# Fitting a minibinder to the helical face of FliJ

The binder covers a long strip across two helices of the flagellar protein FliJ. Glutamines line one end, aromatic and leucine side chains fill the middle, and charged residues border the stretch leading to the connecting loop. All structures and binding effects described here come from computer modelling, not measurement.

Target sequence: MSTTQSLQVLLDRETDERDGLLAALQQAQMRAQAARAQTEQLIAYRDDYHRRWSGQFRTQATMDILRCYQDFSQRLEEAIAQQTRVATHAETQVQRAREALTAQEIRVASVRKLIERRIAEQQRAAERRDQKQTDEAAQRAAWRPTPA

Starting binder, 94 residues: SIEAEAAIMRSLIILSLVEAALEEMAERGLVNSEQGLDFLEMVIDPGIAKVRRQIRQVARMGSPATPSALKALRKVLRRLERARRRVRRRRRRR

The two are predicted to dock like this:
Amino acid sequence: MSTTQSLQVLLDRETDERDGLLAALQQAQMRAQAARAQTEQLIAYRDDYHRRWSGQFRTQATMDILRCYQDFSQRLEEAIAQQTRVATHAETQVQRAREALTAQEIRVASVRKLIERRIAEQQRAAERRDQKQTDEAAQRAAWRPTPA
Amino acid sequence: SIEAEAAIMRSLIILSLVEAALEEMAERGLVNSEQGLDFLEMVIDPGIAKVRRQIRQVARMGSPATPSALKALRKVLRRLERARRRVRRRRRRR
Repeated sequence: MSTTQSLQVLLDRETDERDGLLAALQQAQMRAQAARAQTEQLIAYRDDYHRRWSGQFRTQATMDILRCYQDFSQRLEEAIAQQTRVATHAETQVQRAREALTAQEIRVASVRKLIERRIAEQQRAAERRDQKQTDEAAQRAAWRPTPA
Repeated sequence: SIEAEAAIMRSLIILSLVEAALEEMAERGLVNSEQGLDFLEMVIDPGIAKVRRQIRQVARMGSPATPSALKALRKVLRRLERARRRVRRRRRRR
């Protein structure tokens, strides 16, 4: 296996790794979007609950019912806070996946440049060998006198 | 799918909140008063509405995970509807 063939095998491996990291980024983005949507839906549920409370009970609830409202409201706020932490974690995972992909894209580009340089070096060496052979043949023909 | 799993988890959170409210009010004896029953319906009804909306949204997705997600969401809905029927039965007895 030539050195250029070995570099091509490496490029294929690094590209496969990059494709996997791109898929991981896309999956992390989907998770973050879903987590944000979930948080927004819980907030909307909380807002609807408070609106209904204000319209139905605010001026006429017993202290026992007010306590139940406060307890439910506290549990709802705790659920929203927990979901917000889930969404924040999901966004952190998107950033990590993006950083990993960027690093791998740099590796792929570096290997590609090595292949390009190797091919250019091989091409120049072949051109020099061809020119040297042409020059040597011309010298041999010039040194050989024609018999009269 | 990730979206279907998020819908299930949100519905489970809502169910947990409703069931905790029911348990707390039963322990305090508040399910026997008109205001207690009114409050329970106020807690349950928005939850039912949200889970029904989620079922419609998941049904539109058409993914391979849709049948199992709908089964889970419908299970949550049945539990919420059962809770509402309990409240309505208690109101009729009064």

The binder meets FliJ mainly through its first two helices. Each step mutates the parent sequence, the best design so far, and is compared with it.

## 1. Met42Lys

Met42, on the binder's second helix, rests against target Tyr49, Arg52, Trp53 and Phe57. With lysine there, predicted affinity falls sharply. No reliable bound structure emerges, but a positive charge probably sits poorly among these rings and beside an arginine.

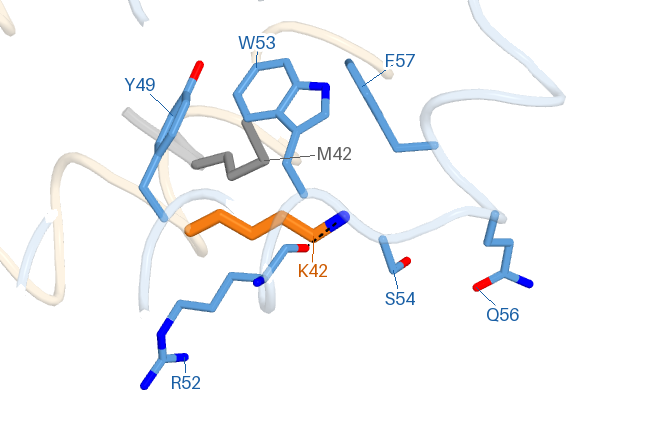
Met42Lys near target Tyr49, Arg52, Trp53 and Phe57, with the old side chain gray, the new orange and target residues blue. The close-ups each come from a single predicted structure, whose polar contacts are dashed; the description keeps to bonds found in a majority of the models.

## 2. Glu24His and Gln35Ser

Binder Glu24 forms a salt bridge with target Arg75 but lies near the negative Asp71. Binder Gln35 hydrogen-bonds to the target's loop backbone at Gln60 and Thr62. The pair is predicted to impair binding. His24 still touches Asp71 and Ser35 touches target Ile65, but the salt bridge and loop bonds disappear. Either loss could contribute.

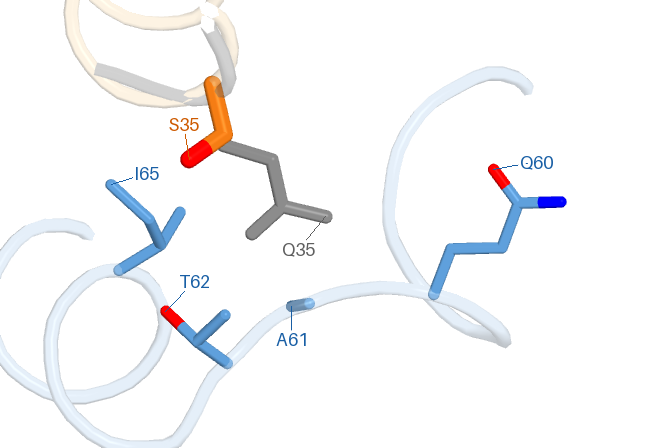
Gln35Ser beside target Gln60, Ala61, Thr62 and Ile65.

## 3. Leu30Thr and Phe39Lys

Leu30, in a binder loop, touches target Asp64, while binder Phe39 nestles among target Tyr49, Trp53, Phe57, Ile65, Cys68 and Tyr69. This variant is expected to be a far weaker binder, and its placement is uncertain. Burying lysine in a hydrophobic pocket is the likelier cause, though the mutations are not tested separately.

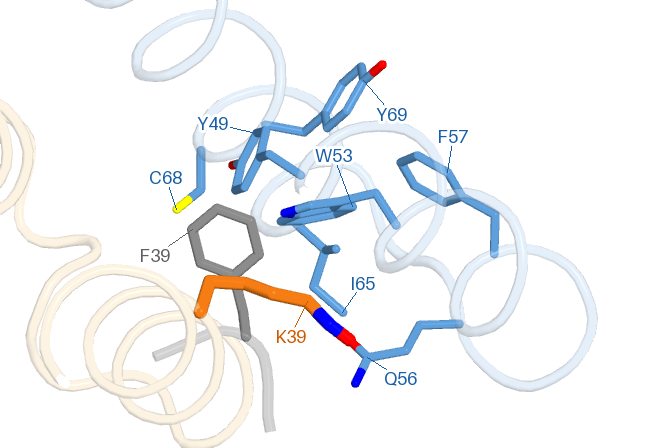
Phe39Lys among target Tyr49, Trp53, Phe57 and Tyr69.

## 4. Leu17Met

Leu17, on the binder's first helix, lies against target Phe72, Arg75 and Leu76. Methionine is predicted to be harmless but offers no clear gain, so the parent sequence stays. It reaches the same three residues, suggesting that a flexible hydrophobic chain of similar size fits.

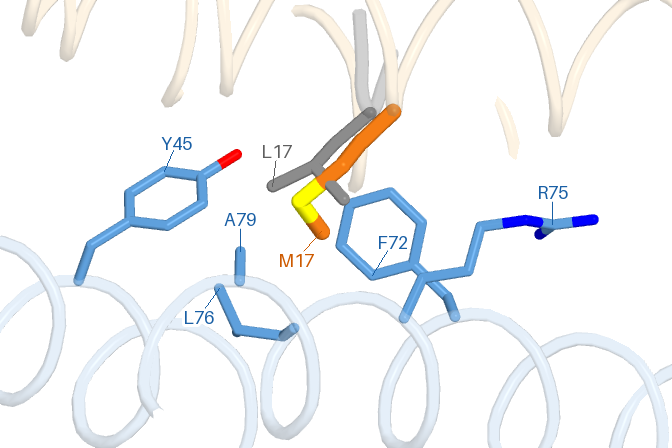
Leu17Met facing target Phe72, Arg75 and Leu76.

## 5. Glu24Gln

Binder Glu24 is attracted by target Arg75 and repelled by Asp71. Its neutral counterpart is predicted to improve binding, and Gln24 joins the parent sequence. It gives up the salt bridge and hydrogen-bonds to Asp71. Turning repulsion into a bond apparently outweighs the loss, so judge a salt bridge together with its neighbours.

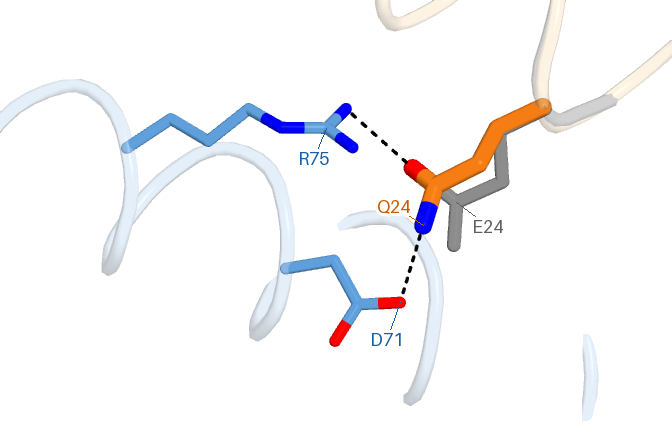
Glu24Gln beside target Asp71 and Arg75.

## 6. Ile2Val and Ala6Ile

Binder Ile2 contacts target Met30 and Arg31, while binder Ala6 only grazes Ala34 and Gln38. The double mutant is predicted to bind more weakly. Both new residues touch Ala34, and Val2 keeps Met30 but loses Arg31. That loss may matter, and isoleucine offers the polar Gln38 no side-chain hydrogen bond.

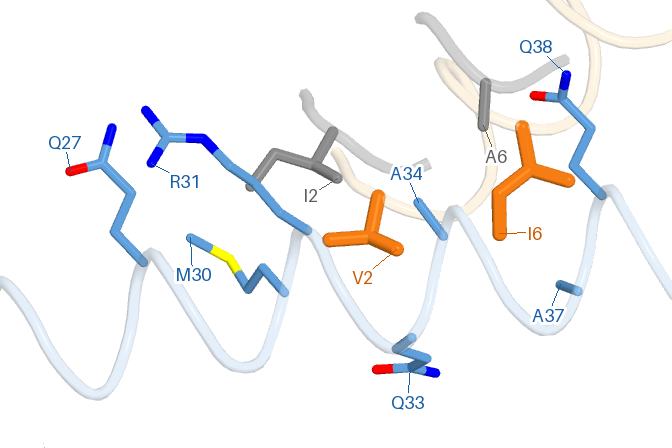
Ile2Val and Ala6Ile opposite target Met30, Arg31, Ala34 and Gln38.

## 7. Arg10Lys and Leu17Phe

Binder Arg10 lies along target Gln38 and Gln41, and binder Leu17 meets Phe72, Arg75 and Leu76. Predicted affinity drops steeply, leaving no trustworthy complex to inspect. A rigid ring may fit badly where leucine and methionine are accepted, although the lysine could share responsibility.

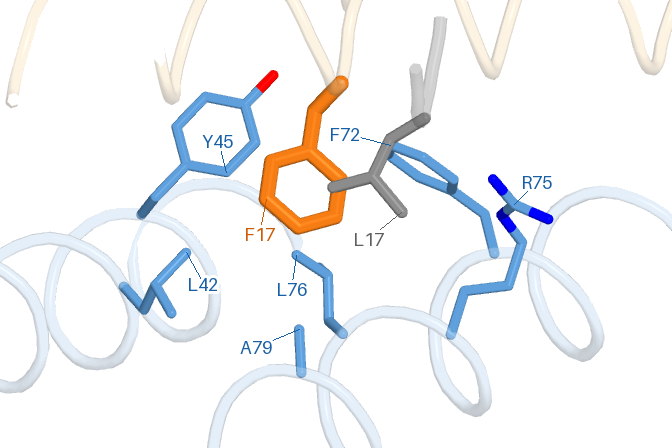
Leu17Phe near target Tyr45, Phe72, Arg75 and Leu76.

## 8. Ala6Glu and Val43Met

Binder Ala6 is just within reach of target Ala34 and Gln38. Binder Val43 touches target Phe72 and makes a backbone hydrogen bond with Tyr45. Together the mutations are predicted to be very harmful. With no dependable structure, the cause is open: methionine might crowd the aromatic centre, or the two changes may be incompatible.

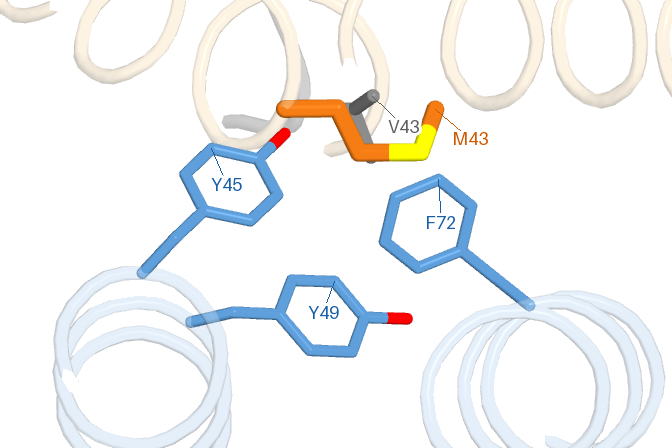
Val43Met beside target Tyr45, Tyr49 and Phe72.

## 9. Arg10Asn and Val43Lys

Binder Arg10 leans on target Gln38 and Gln41, and binder Val43 on Phe72. The result is expected to be a weaker binder. Yet Asn10 hydrogen-bonds to Gln38, and Lys43 keeps valine's contacts while adding target Tyr49. These gains do not explain the decline; the cost of shielding lysine's charge from water might.

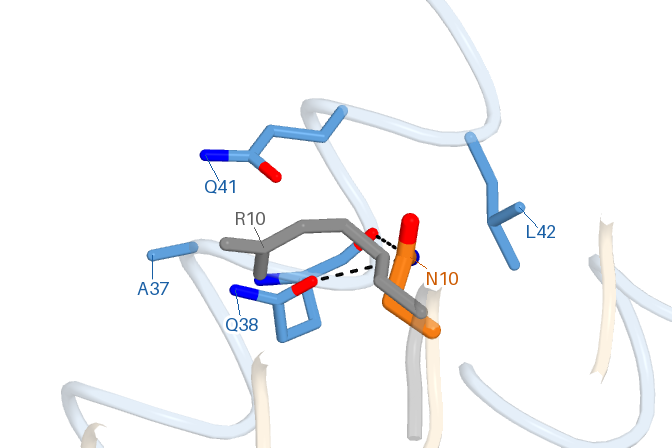
Arg10Asn facing target Gln38, Gln41 and Leu42.

## 10. Ala21Leu and Pro46Met

Binder Ala21 touches target Phe72, and binder Pro46 touches Arg52. Predicted affinity rises, and both mutations are carried forward. Leu21 spans target Cys68 and Phe72, while Met46 extends across Tyr45, Asp48, Tyr49 and Arg52. Both plausibly fill spare room, and removing proline may steady the second helix, but neither can take sole credit.

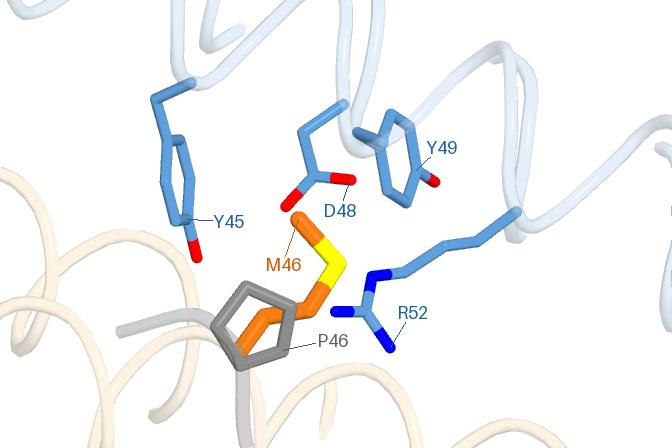
Pro46Met among target Tyr45, Asp48, Tyr49 and Arg52.

## 11. Leu21Phe and Gly47Met

Binder Leu21 sits against target Cys68 and Phe72, while binder Gly47 hardly reaches Tyr45. This pair is predicted to impair binding severely. Both new side chains contact Phe72, and position 21 loses Cys68. Too much bulk around one target ring is a plausible explanation.

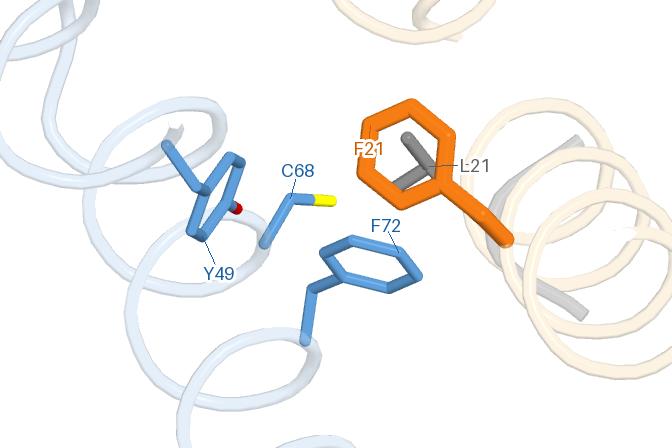
Leu21Phe near target Tyr49, Cys68 and Phe72.

## 12. Phe39Trp and Met46Phe

Binder Phe39 occupies the aromatic pocket, and binder Met46 covers target Tyr45, Asp48, Tyr49 and Arg52. The variant is predicted to bind much more weakly. Phe46 retains methionine's partners, and Trp39 loses only Tyr49. Such modest changes hardly explain the drop, though larger rings may strain the fit.

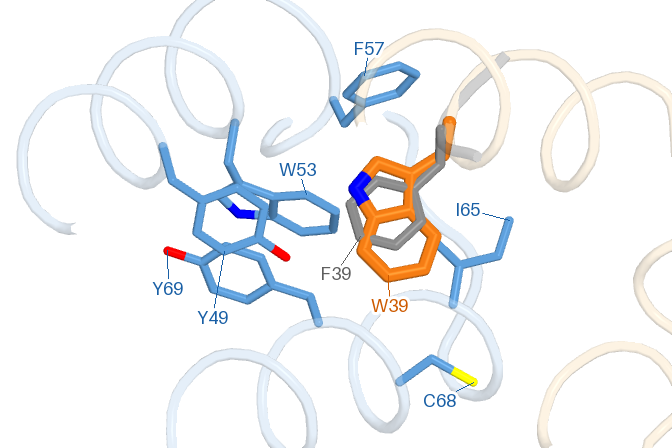
Phe39Trp among target Tyr49, Trp53, Phe57 and Tyr69.

## 13. Met42Tyr and Lys50Ser

Binder Met42 now contacts target Tyr49, Arg52 and Phe57, and binder Lys50 hydrogen-bonds to Gln41. Predicted affinity is essentially unchanged, so neither mutation is kept. Tyr42 preserves those contacts and bonds to Tyr49's backbone, while Ser50 trades Gln41 for target Tyr45. Both may be tolerated, or their effects may cancel.

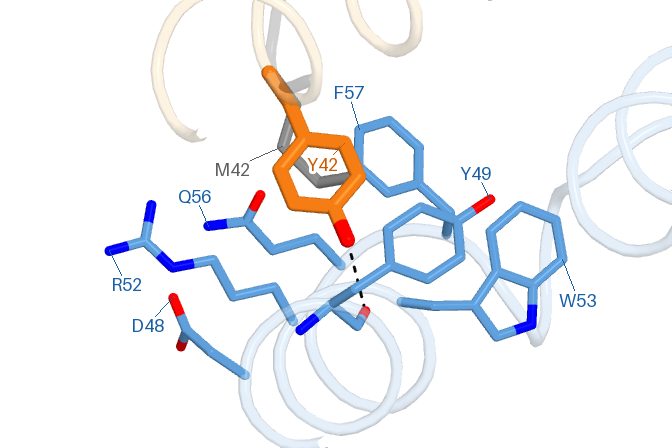
Met42Tyr beside target Tyr49, Arg52 and Phe57.

## 14. Ile2Leu and Ala6Glu

Binder Ile2 touches target Met30 and Arg31, and binder Ala6 now has a backbone hydrogen bond with Gln38. The combination is predicted to be helpful and enters the parent sequence. Leu2 contacts target Arg31 and Ala34, while Glu6 lies against Gln38 and adds a hydrogen bond, plausibly suiting this polar patch. Glu6 also appears in step 8, which points suspicion there toward Val43Met, although the backgrounds differ.

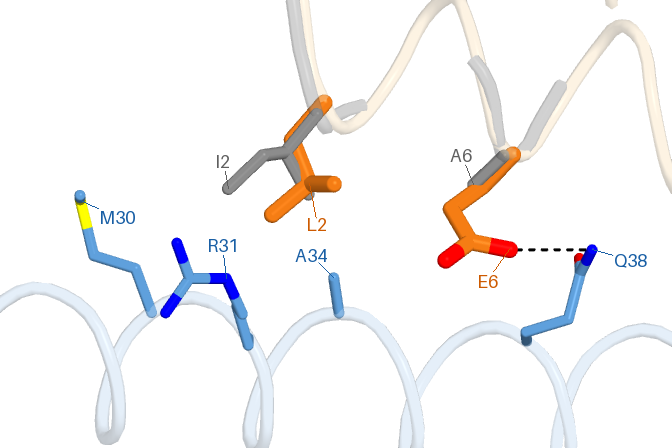
Ile2Leu and Ala6Glu opposite target Met30, Arg31, Ala34 and Gln38.

## 15. Ile14Tyr and Leu17Phe

Binder Ile14 touches target Tyr45, and binder Leu17 rests on Phe72, Arg75 and Leu76. Predicted affinity falls a long way. Tyr14 stays on Tyr45, while Phe17 loses Arg75 and gains target Tyr45 and Ala79. Binder Glu6 also loses its hold on Gln38, suggesting that the rings displace the first helix.

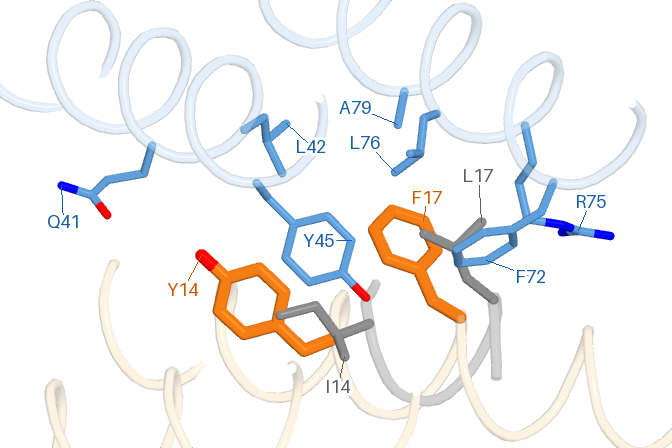
Ile14Tyr and Leu17Phe near target Tyr45, Phe72, Leu76 and Ala79.

## The final design and what FliJ wants

The best design comes from step 14. It carries Ile2Leu, Ala6Glu, Ala21Leu, Glu24Gln and Pro46Met, has a confidently modelled interface, and is predicted to bind far more tightly than the start.

Final sequence: SLEAEEAIMRSLIILSLVEALLEQMAERGLVNSEQGLDFLEMVIDMGIAKVRRQIRQVARMGSPATPSALKALRKVLRRLERARRRVRRRRRRR

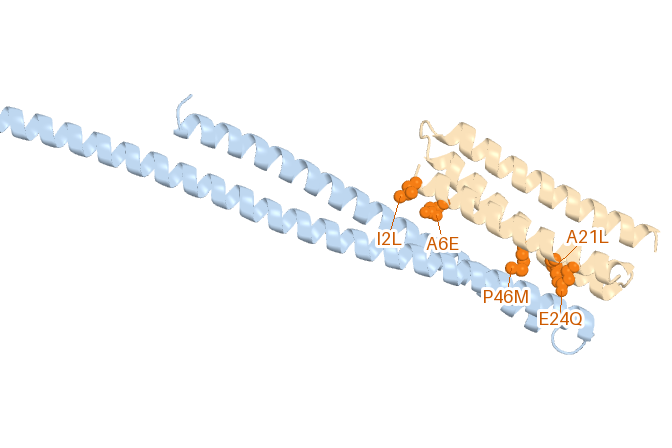
The final complex, with the target pale blue, the binder pale orange and side chains changed from the start as orange spheres.

The predictions favor a hydrophobic centre built from moderately sized side chains. Binder Leu17, Leu21 and Val43 surround target Phe72, while binder Ile14 and Met46 meet Tyr45. Binder Phe39 fills the aromatic pocket, with Met42 alongside. Methionine appears acceptable at position 17, and tyrosine may be at 42.

Toward the edges, they favor matched polar partners: binder Gln24 for target Asp71, binder Glu6 and Arg10 for Gln38, and binder Gln35 for the target's loop backbone. Binder Leu2 covers Arg31 and Ala34 at the far end.

They disfavor lysine at binder positions 39, 42 and 43, methionine at 43 or 47, and new or larger rings at 14, 17, 21, 39 and 46. Apart from Met42Lys, these warnings rest on paired mutations, so the blame at any one position remains provisional.